# Antibody swaps against a putative quinol monooxygenase

Target, a putative quinol monooxygenase from Alteromonadaceae: GRSDAFTRGGFAIMPHATAPLSLMLYVVEKEVSLKKIILSGYIDVPNDQIKLVKSALPKHIELTQQENGCLTFKVTQRTNEPNIFDVYEEFVDKEAFEKHQKRVSNSDWGIASKNALRHYVITEV

Starting antibody Fv (each chain numbered sequentially, with H: for heavy, L: for light and no prefix for target residues): VH: QVQLQQSDAELVKPGASVKISCKASGYTFTKYLIHWAKQKPEQGLEWIGYIKPSNGETKYNEKFKGKATLTADKSSSTAYMQLNSLTSEDSAVYFCKRQPLDHWGQGTTLTVSS VL: DIQMTQSPASLSVSVGETVTITCRASENIWGSLAWYQQKQGKSPQLLVYAADNLADGVPSRFSGSGSGTQYSLKINSLQSEDFGSYYCQHLYFLPWTFGGGTRLEIK

Backbone model:
């Protein structure tokens, strides 16, 4: 089985320690608590930009769901408030989230949605 | 017109508690977060936390955990901040504000005097 | 927590001059930054959101710029009504901390 946090991410195999006493122990355990990133809320898109934002959305979702570390990604236009897009995102850690942010900033979605008002918060869990 | 009307200034003794209100009008109260900030005279602003009025969810700046308690009453469209165990360091002007960024209450001055 | 370092702490300038106020974030905030103006005795008012978007009703002599960790507010051709305090605030990960403020005094 894979108990092996030290093999994840391409780590080299650790050499063996020889002494059984208290000083042979080096900290290999790195069950580093991953802090999942959650972005939750909505954006409010200017009326004259709704069509452009909506047209860019399918590709934005597709590309985001293919990103390493994306756990959940939902963006949904409200039926009765077409300028409002509900947003819920989960990423495995901050690094994954920030790689996403960098890609989005230069993407069609990022350009189309630049002027949207942001009604969301970003937390580490 | 969106308005956040805060309660009047308070003069209190150390060790007491106060509850500052922020009454919202001109919009659907449950659709927006209410944030709170502290400003001491001649000093900058500090973010205290927020409340989501629809379900009571709160998040706090670690500095204010235990000091501030945020609540909201949907029936009166009013958010509240209670400050406990007051000391002179709590003397400040306190603001509520709506998310997004552009609607602030007028401020409530709290003076804690021994 | 993300720290915001704002400078200068105060300025004394004449009407008609151009001023620049800066904020540095302790980490990349991806343009999630607002600027506020506060007149003495009043609540803050939004000037700029998302680093470079001018809020409705704000005169065009105000502008915001920056990316990453470095952000600026520029006031061209300063007017007498521009005196007061200015604050930045990041709106990235909680907590949403403010810069220390800049007191702008008009000669």
């Amino acid at each position: 089985g894979r108990s092996d946090a030290f093999t994840r991410g391409g780590f080299a195999i650790m050499p063996h320690a020889t002494a059984p006493l208290s000083l042979m122990l080096y900290v290999v355990e790195k069950e580093v608590s991953l802090k999942k990133i959650i972005l939750s809320g909505y954006i409010d898109v200017p009326n004259d930009q709704i069509k452009l934002v909506k047209s860019a959305l399918p590709k934005h979702i597709e590309l985001t769901q293919q990103e390493n570390g994306c756990l959940t990604f939902k963006v949904t236009q409200r039926t009765n408030e077409p300028n409002i897009f509900d947003v819920y995102e989960e990423f495995v850690d901050k690094e994954a989230f920030e790689k996403h942010q960098k890609r989005v900033s230069n993407s069609d979605w990022g350009i189309a949605s630049k002027n949207a008002l942001r009604h969301y918060v970003i937390t580490e869990v | 017109q969106v308005q956040l009307q805060q309660s009047d200034a308070e003069l209190v003794k150390p060790g007491a508690s106060v509850k500052i209100s922020c009454k919202a009008s001109g919009y659907t109260f449950t659709k927006y977060l209410i944030h709170w900030a502290k400003q001491k005279p001649e000093q900058g602003l500090e973010w205290i936390g927020y409340i989501k009025p629809s379900n009571g969810e709160t998040k706090y700046n670690e500095k204010f955990k235990g000091k501030a308690t945020l609540t909201a009453d949907k029936s009166s469209s009013t958010a509240y901040m209670q400050l406990n165990s007051l000391t002179s360091e709590d003397s400040a002007v306190y603001f509520c504000k709506r998310q997004p960024l552009d609607h602030w209450g007028q401020g409530t001055t709290l003076t804690v005097s021994s | 927590d993300i720290q915001m370092t704002q400078s200068p702490a105060s300025l004394s300038v004449s009407v008609g001059e151009t001023v620049t106020i800066t904020c540095r974030a302790s980490e990349n905030i991806w343009g999630s930054l607002a600027w506020y103006q506060q007149k003495q005795g009043k609540s803050p008012q939004l000037l700029v959101y998302a680093a470079d978007n001018l809020a409705d009703g704000v005169p065009s002599r105000f502008s915001g710029s920056g990316s990453g960790t470095q952000y600026s507010l520029k006031i061209n051709s300063l007017q007498s009504e521009d005196f007061g305090s200015y604050y930045c605030q990041h709106l990235y990960f909680l907590p949403w901390t403010f810069g220390g403020g800049t007191r702008l005094e008009i000669k």

All structures here are predicted, and every effect on binding is a computed judgment of the interface, not a measurement.

## H:K31R/L:Y92M

What do arginine in CDR-H1 and methionine in CDR-L3 do?

Result: The modelled interaction gets weaker, so the start remains the running best. H:Arg31 keeps the salt bridge to Glu81 and adds a backbone hydrogen bond with Tyr42, but sits near the positive Arg78. L:Met92 still touches Ile122, yet loses tyrosine's contact with Phe97 and hydrogen bond to Glu98. Either swap could be responsible.

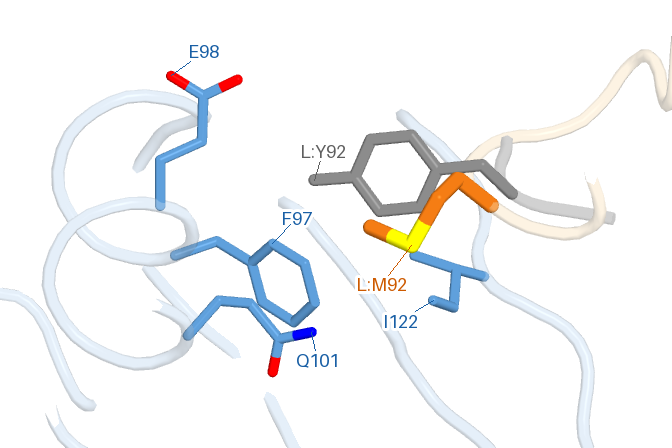
L:Y92M beside Phe97, Glu98, Gln101 and Ile122, with the old side chain gray, the new one orange and target residues blue. Here and below, any dashes link polar atoms that lie close in one sampled model; the text counts only contacts that most of the models share.

## H:P100Y/L:Y92S

What if CDR-H3 gains a tyrosine while CDR-L3 trades one for serine?

Result: Predicted binding is much weaker, and both swaps are dropped. H:Pro100 rests against His119 beforehand, and L:Tyr92 against Phe97 and Ile122. The variant cannot be placed reliably, so its contacts offer no explanation.

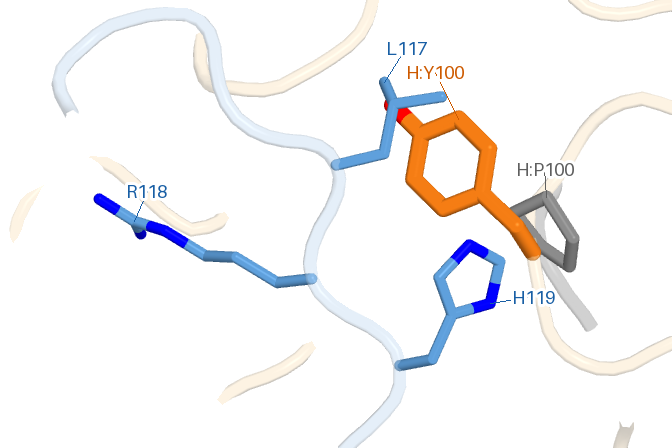
H:P100Y near Leu117, Arg118 and His119.

## H:Q99D/L:S32K

How do aspartate in CDR-H3 and lysine in CDR-L1 fare?

Result: The modelled interaction gets stronger, making this the running best. H:Gln99 hydrogen-bonds to the Tyr120 backbone, whereas H:Asp99 lies against Tyr42 and His119 and hydrogen-bonds to both, as suits a carboxylate facing potential donors. L:Ser32 only grazes Arg118, while L:Lys32 reaches Ile122. Elsewhere, hydrogen bonds to Glu98 and Gln101 appear and a salt bridge to Lys114 goes. This trial alone cannot divide the credit.

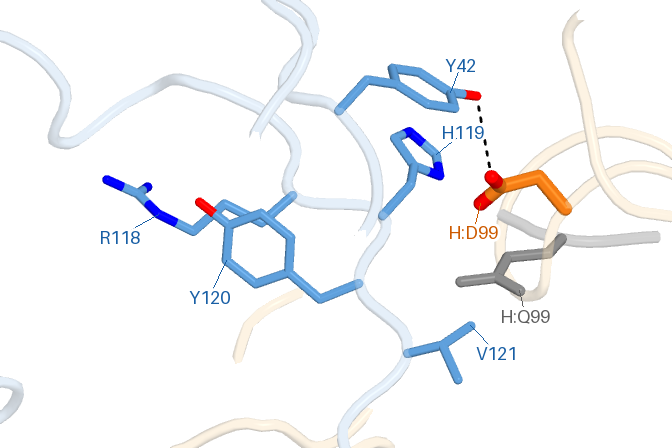
H:Q99D among Tyr42, His119 and Tyr120.

## H:D99V/L:F93I

What comes of branched aliphatic side chains in CDR-H3 and CDR-L3?

Result: The modelled interaction weakens sharply, and the running best stands. The swaps remove the carboxylate bonded to Tyr42 and His119, and the L:Phe93 ring nestled among Ile37, Lys94, Phe97 and Ile122 through Glu124. Both losses plausibly matter, though no dependable structure emerges.

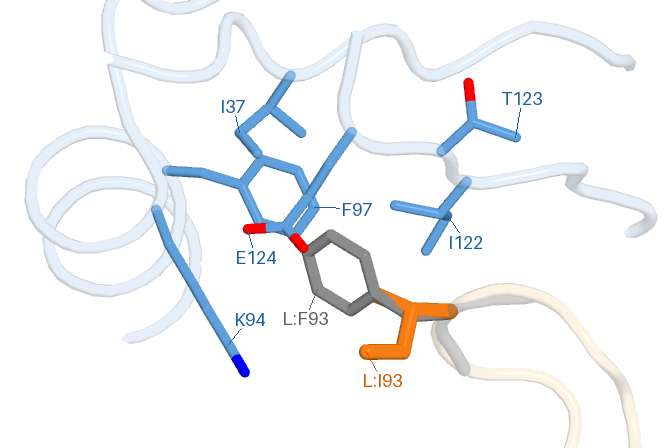
L:F93I laid onto the earlier pose, near Ile37, Phe97 and Ile122.

## L:W30T/L:L94I

What happens with threonine in CDR-L1 and isoleucine in CDR-L3?

Result: A large fall in predicted binding rules the pair out. L:Trp30 lies along the helical Glu98, Gln101 and Lys102, hydrogen-bonding to Glu98, while threonine finds no lasting contact. L:Ile94 retains the backbone bond to Ile122 and contact with Thr123, but loses Val121. Removing the broad indole ring is probably the greater cost.

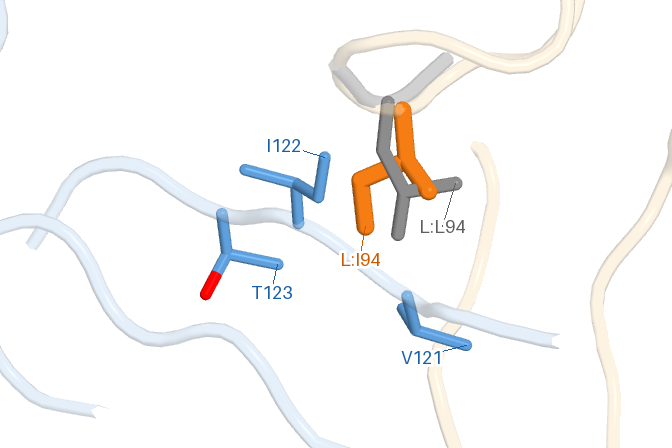
L:L94I beside Val121, Ile122 and Thr123.

## H:D99Q

What if this CDR-H3 position alone returns to glutamine?

Result: The modelled interaction becomes far weaker, so aspartate stays. The variant has no trustworthy placement. With L:Lys32 present, the short, charged side chain and its bonds to Tyr42 and His119 appear important.

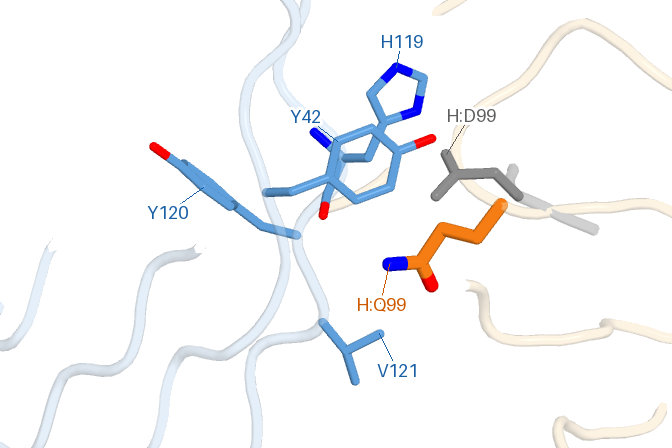
H:D99Q laid onto the earlier pose, near Tyr42 and His119.

## L:F93G/L:L94V

How does CDR-L3 respond to two smaller residues?

Result: Predicted binding drops steeply, and neither swap is kept. Glycine removes the ring that spans the target's helix and strands, and valine shortens the side chain against Val121 and Thr123. Lost packing is a likely cause, but the new arrangement is uncertain.

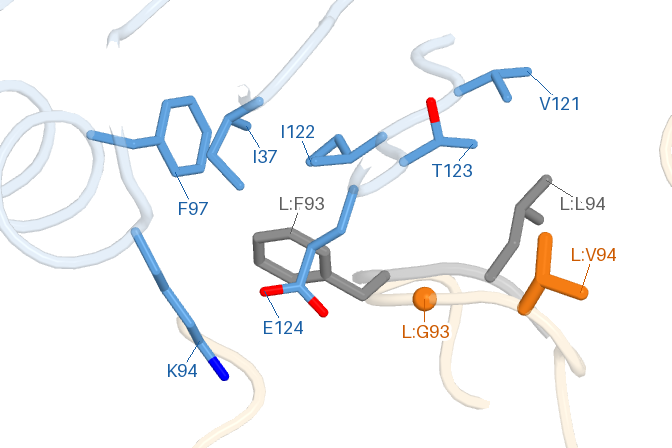
L:F93G/L:L94V laid onto the earlier pose, near Phe97, Val121, Ile122 and Thr123.

## H:Y50F/H:L101H

What about phenylalanine in CDR-H2 with histidine in CDR-H3?

Result: The modelled interaction is about the same, and the running best is unchanged. H:Phe50 meets Val121 as tyrosine does, suggesting the hydroxyl is dispensable. H:His101 only brushes Leu117 and His119, where leucine packs. H:Asp99 also loses its bond to Tyr42, at no evident net cost.

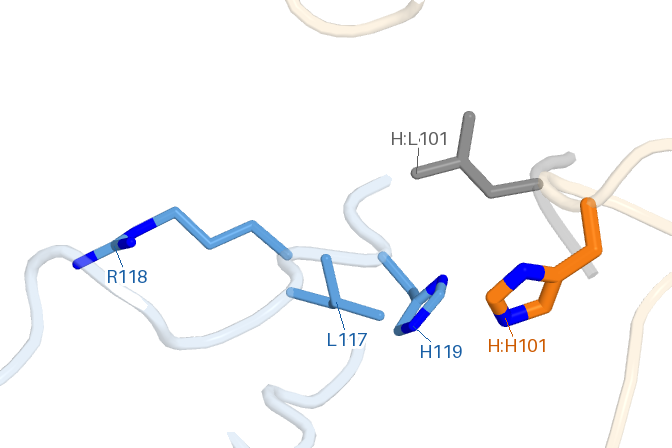
H:L101H beside Leu117, Arg118 and His119.

## H:D99V/L:E27Q

What follows from removing negative charges in CDR-H3 and CDR-L1?

Result: The modelled interaction gets much weaker, and the pair is discarded. H:Val99 touches His119 but cannot form aspartate's hydrogen bonds. The salt bridge from L:Glu27 to Lys94 becomes a hydrogen bond, and the antibody shifts. This fits a need for H:Asp99, although both swaps may contribute.

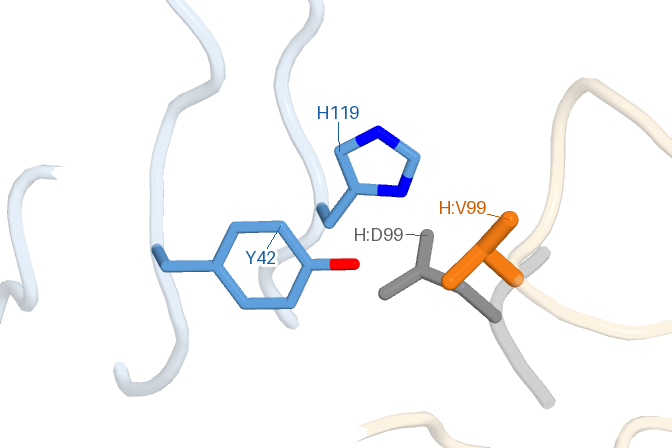
H:D99V beside Tyr42 and His119.

## L:K32Q

Does glutamine in place of the CDR-L1 lysine matter?

Result: Predicted binding holds roughly level, and lysine stays. L:Lys32 packs against Ile122, while glutamine merely skims Gln101, Tyr120 and Ile122. This tolerance suggests that H:Asp99 supplies most of the gain from H:Q99D/L:S32K.

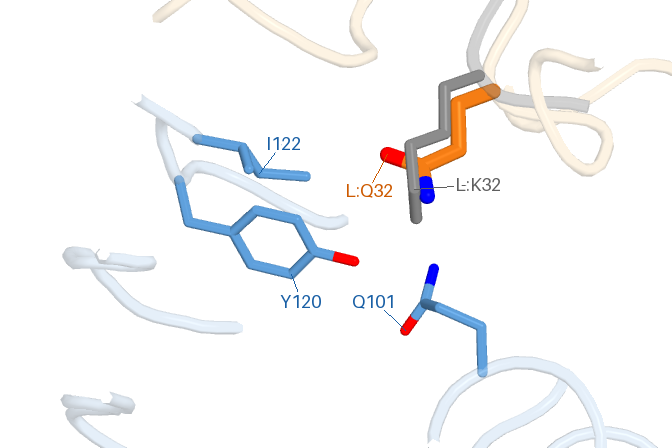
L:K32Q near Gln101, Tyr120 and Ile122.

## H:P100S

What does serine do in place of the CDR-H3 proline?

Result: The modelled interaction strengthens, and the swap joins the running best. H:Pro100 by now has no persistent target contact, whereas serine hydrogen-bonds to His119. A small polar residue seems to suit this strand, and a freer backbone may also help.

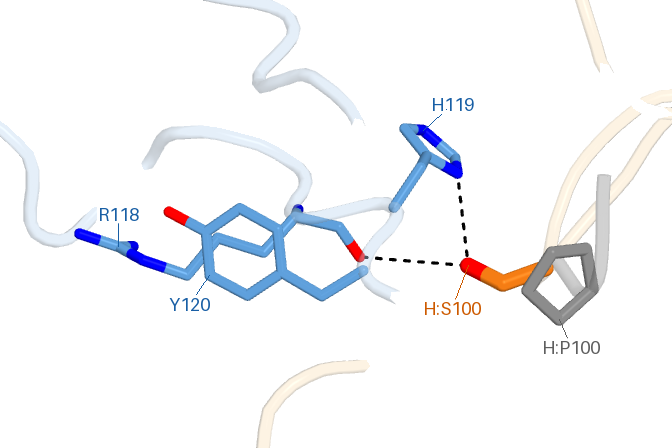
H:P100S beside Arg118, His119 and Tyr120.

## H:F29S/H:T30K

How do neighboring serine and lysine swaps in CDR-H1 play out?

Result: A stronger modelled interaction carries both into the running best. Neither old residue steadily engages the target, nor does H:Lys30, but H:Ser29 hydrogen-bonds to Arg78. L:Lys32 gains a bond to Tyr120, while H:Tyr32 lets go of Tyr42 and Glu81, and H:Ser100 loses its His119 bond. The Arg78 contact may help, but neither swap is tested alone.

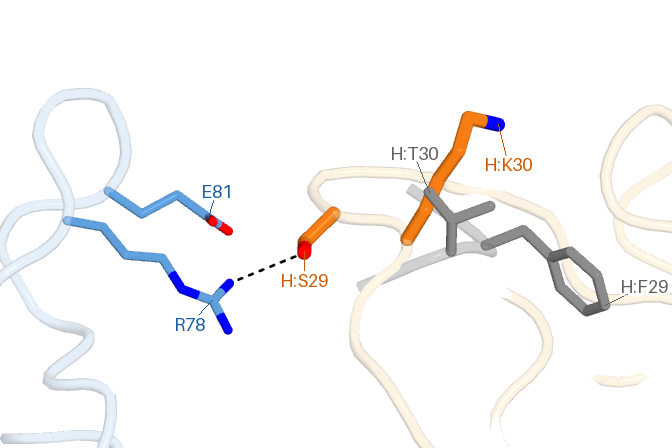
H:F29S/H:T30K near Arg78 and Glu81, with the old binder laid onto the new pose.

## H:Y50R

What if the CDR-H2 tyrosine becomes arginine?

Result: Predicted binding weakens, so tyrosine remains. Its ring rests on Val121, which arginine hardly touches. A charged group is probably a poor partner for this nonpolar side chain.

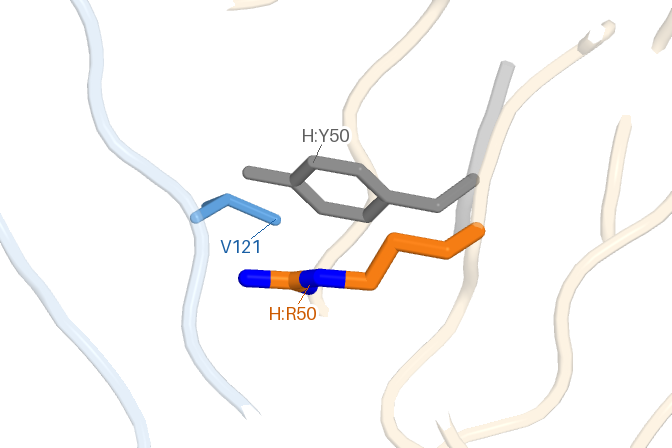
H:Y50R beside Val121.

## H:Y50L/L:E27S

And leucine there, together with serine in CDR-L1?

Result: The modelled interaction gets weaker, and both are set aside. H:Leu50 preserves the Val121 contact, but L:Ser27 gives up the Lys94 salt bridge, and hydrogen bonds to Tyr120 and Asn115 disappear elsewhere. The lost charge pair is a plausible cause, though leucine may share the blame.

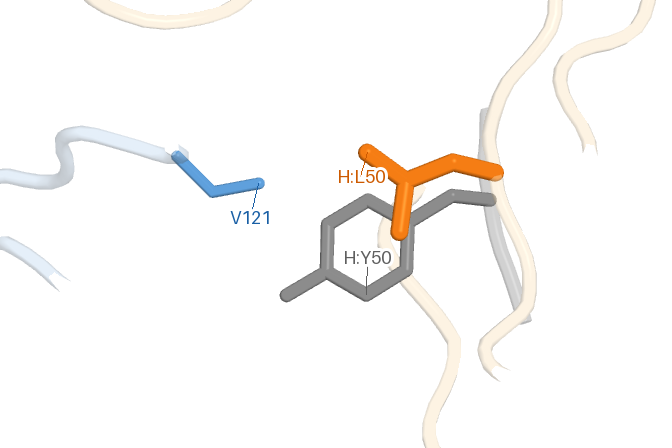
H:Y50L beside Val121.

## H:R98S/L:L94N

What is the effect of serine in CDR-H3 and asparagine in CDR-L3?

Result: The modelled interaction is far weaker, and neither swap is adopted. H:Arg98 has only a glancing contact with Tyr42 to lose. L:Leu94 packs against Val121 and Thr123 and bonds backbone to backbone with Ile122, whereas asparagine scarcely meets that strand. This loosening may explain the drop, though H:Arg98 could also support its own loop.

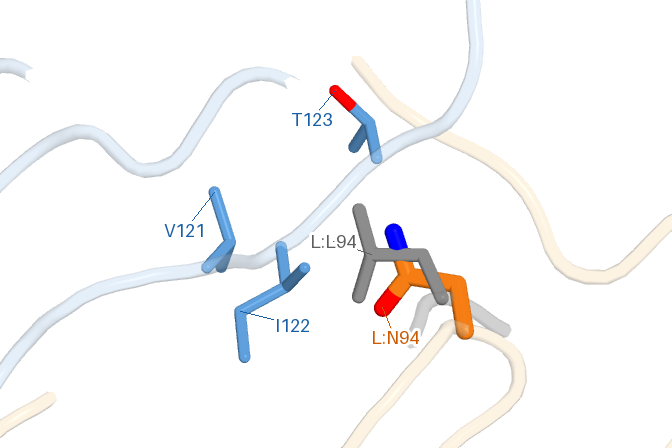
L:L94N beside Val121, Ile122 and Thr123.

## H:L101N

How does asparagine compare with the CDR-H3 leucine?

Result: Predicted binding is essentially unchanged, and leucine is retained. Leucine now touches Leu117, Arg118 and His119 only lightly, as asparagine does Leu117 and His119, so little seems at stake.

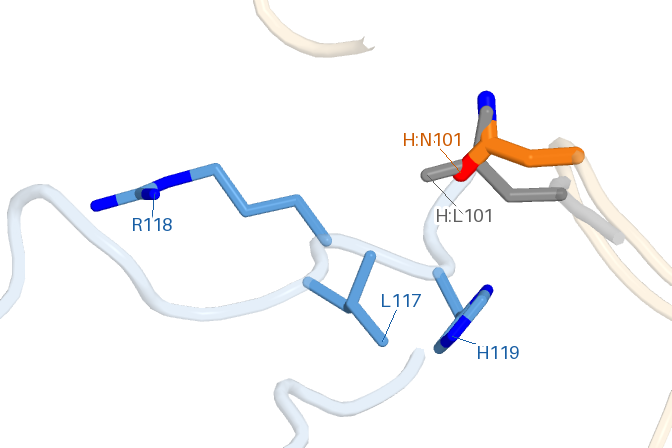
H:L101N near Leu117, Arg118 and His119.

## Which design comes out best?

The overall best carries H:F29S/H:T30K/H:Q99D/H:P100S/L:S32K. Its interface is confidently predicted, and its modelled interaction is much stronger than the starting design's.

Final sequence: VH: QVQLQQSDAELVKPGASVKISCKASGYTSKKYLIHWAKQKPEQGLEWIGYIKPSNGETKYNEKFKGKATLTADKSSSTAYMQLNSLTSEDSAVYFCKRDSLDHWGQGTTLTVSS VL: DIQMTQSPASLSVSVGETVTITCRASENIWGKLAWYQQKQGKSPQLLVYAADNLADGVPSRFSGSGSGTQYSLKINSLQSEDFGSYYCQHLYFLPWTFGGGTRLEIK

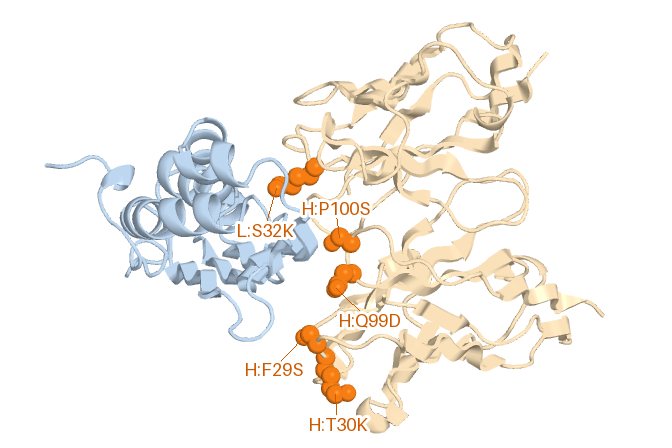
The final complex, with the target pale blue, the binder pale orange and side chains that differ from the start as orange spheres.

## What does this target want from a binder?

The predictions favor large light-chain aromatics against the target's helix and nearby strands: L:Trp30 along Glu98, Gln101 and Lys102, and L:Tyr92 and L:Phe93 against Phe97 and Ile122. They also favor nonpolar L:Leu94 beside Val121 and Thr123, and acidic L:Glu27 opposite Lys94. The evidence for each of these comes from paired swaps.

On the heavy chain, single swaps support aspartate at H:99 facing Tyr42 and His119, serine at H:100, which ends up bonded to the Tyr120 backbone, and an uncharged ring over arginine at H:50 against Val121. Polar H:Ser29 near Arg78 may add to this, while H:101 and L:32 tolerate the alternatives tried.

The predictions argue against shrinking the light-chain aromatics, neutralizing H:Asp99, making L:94 polar or placing arginine against Val121.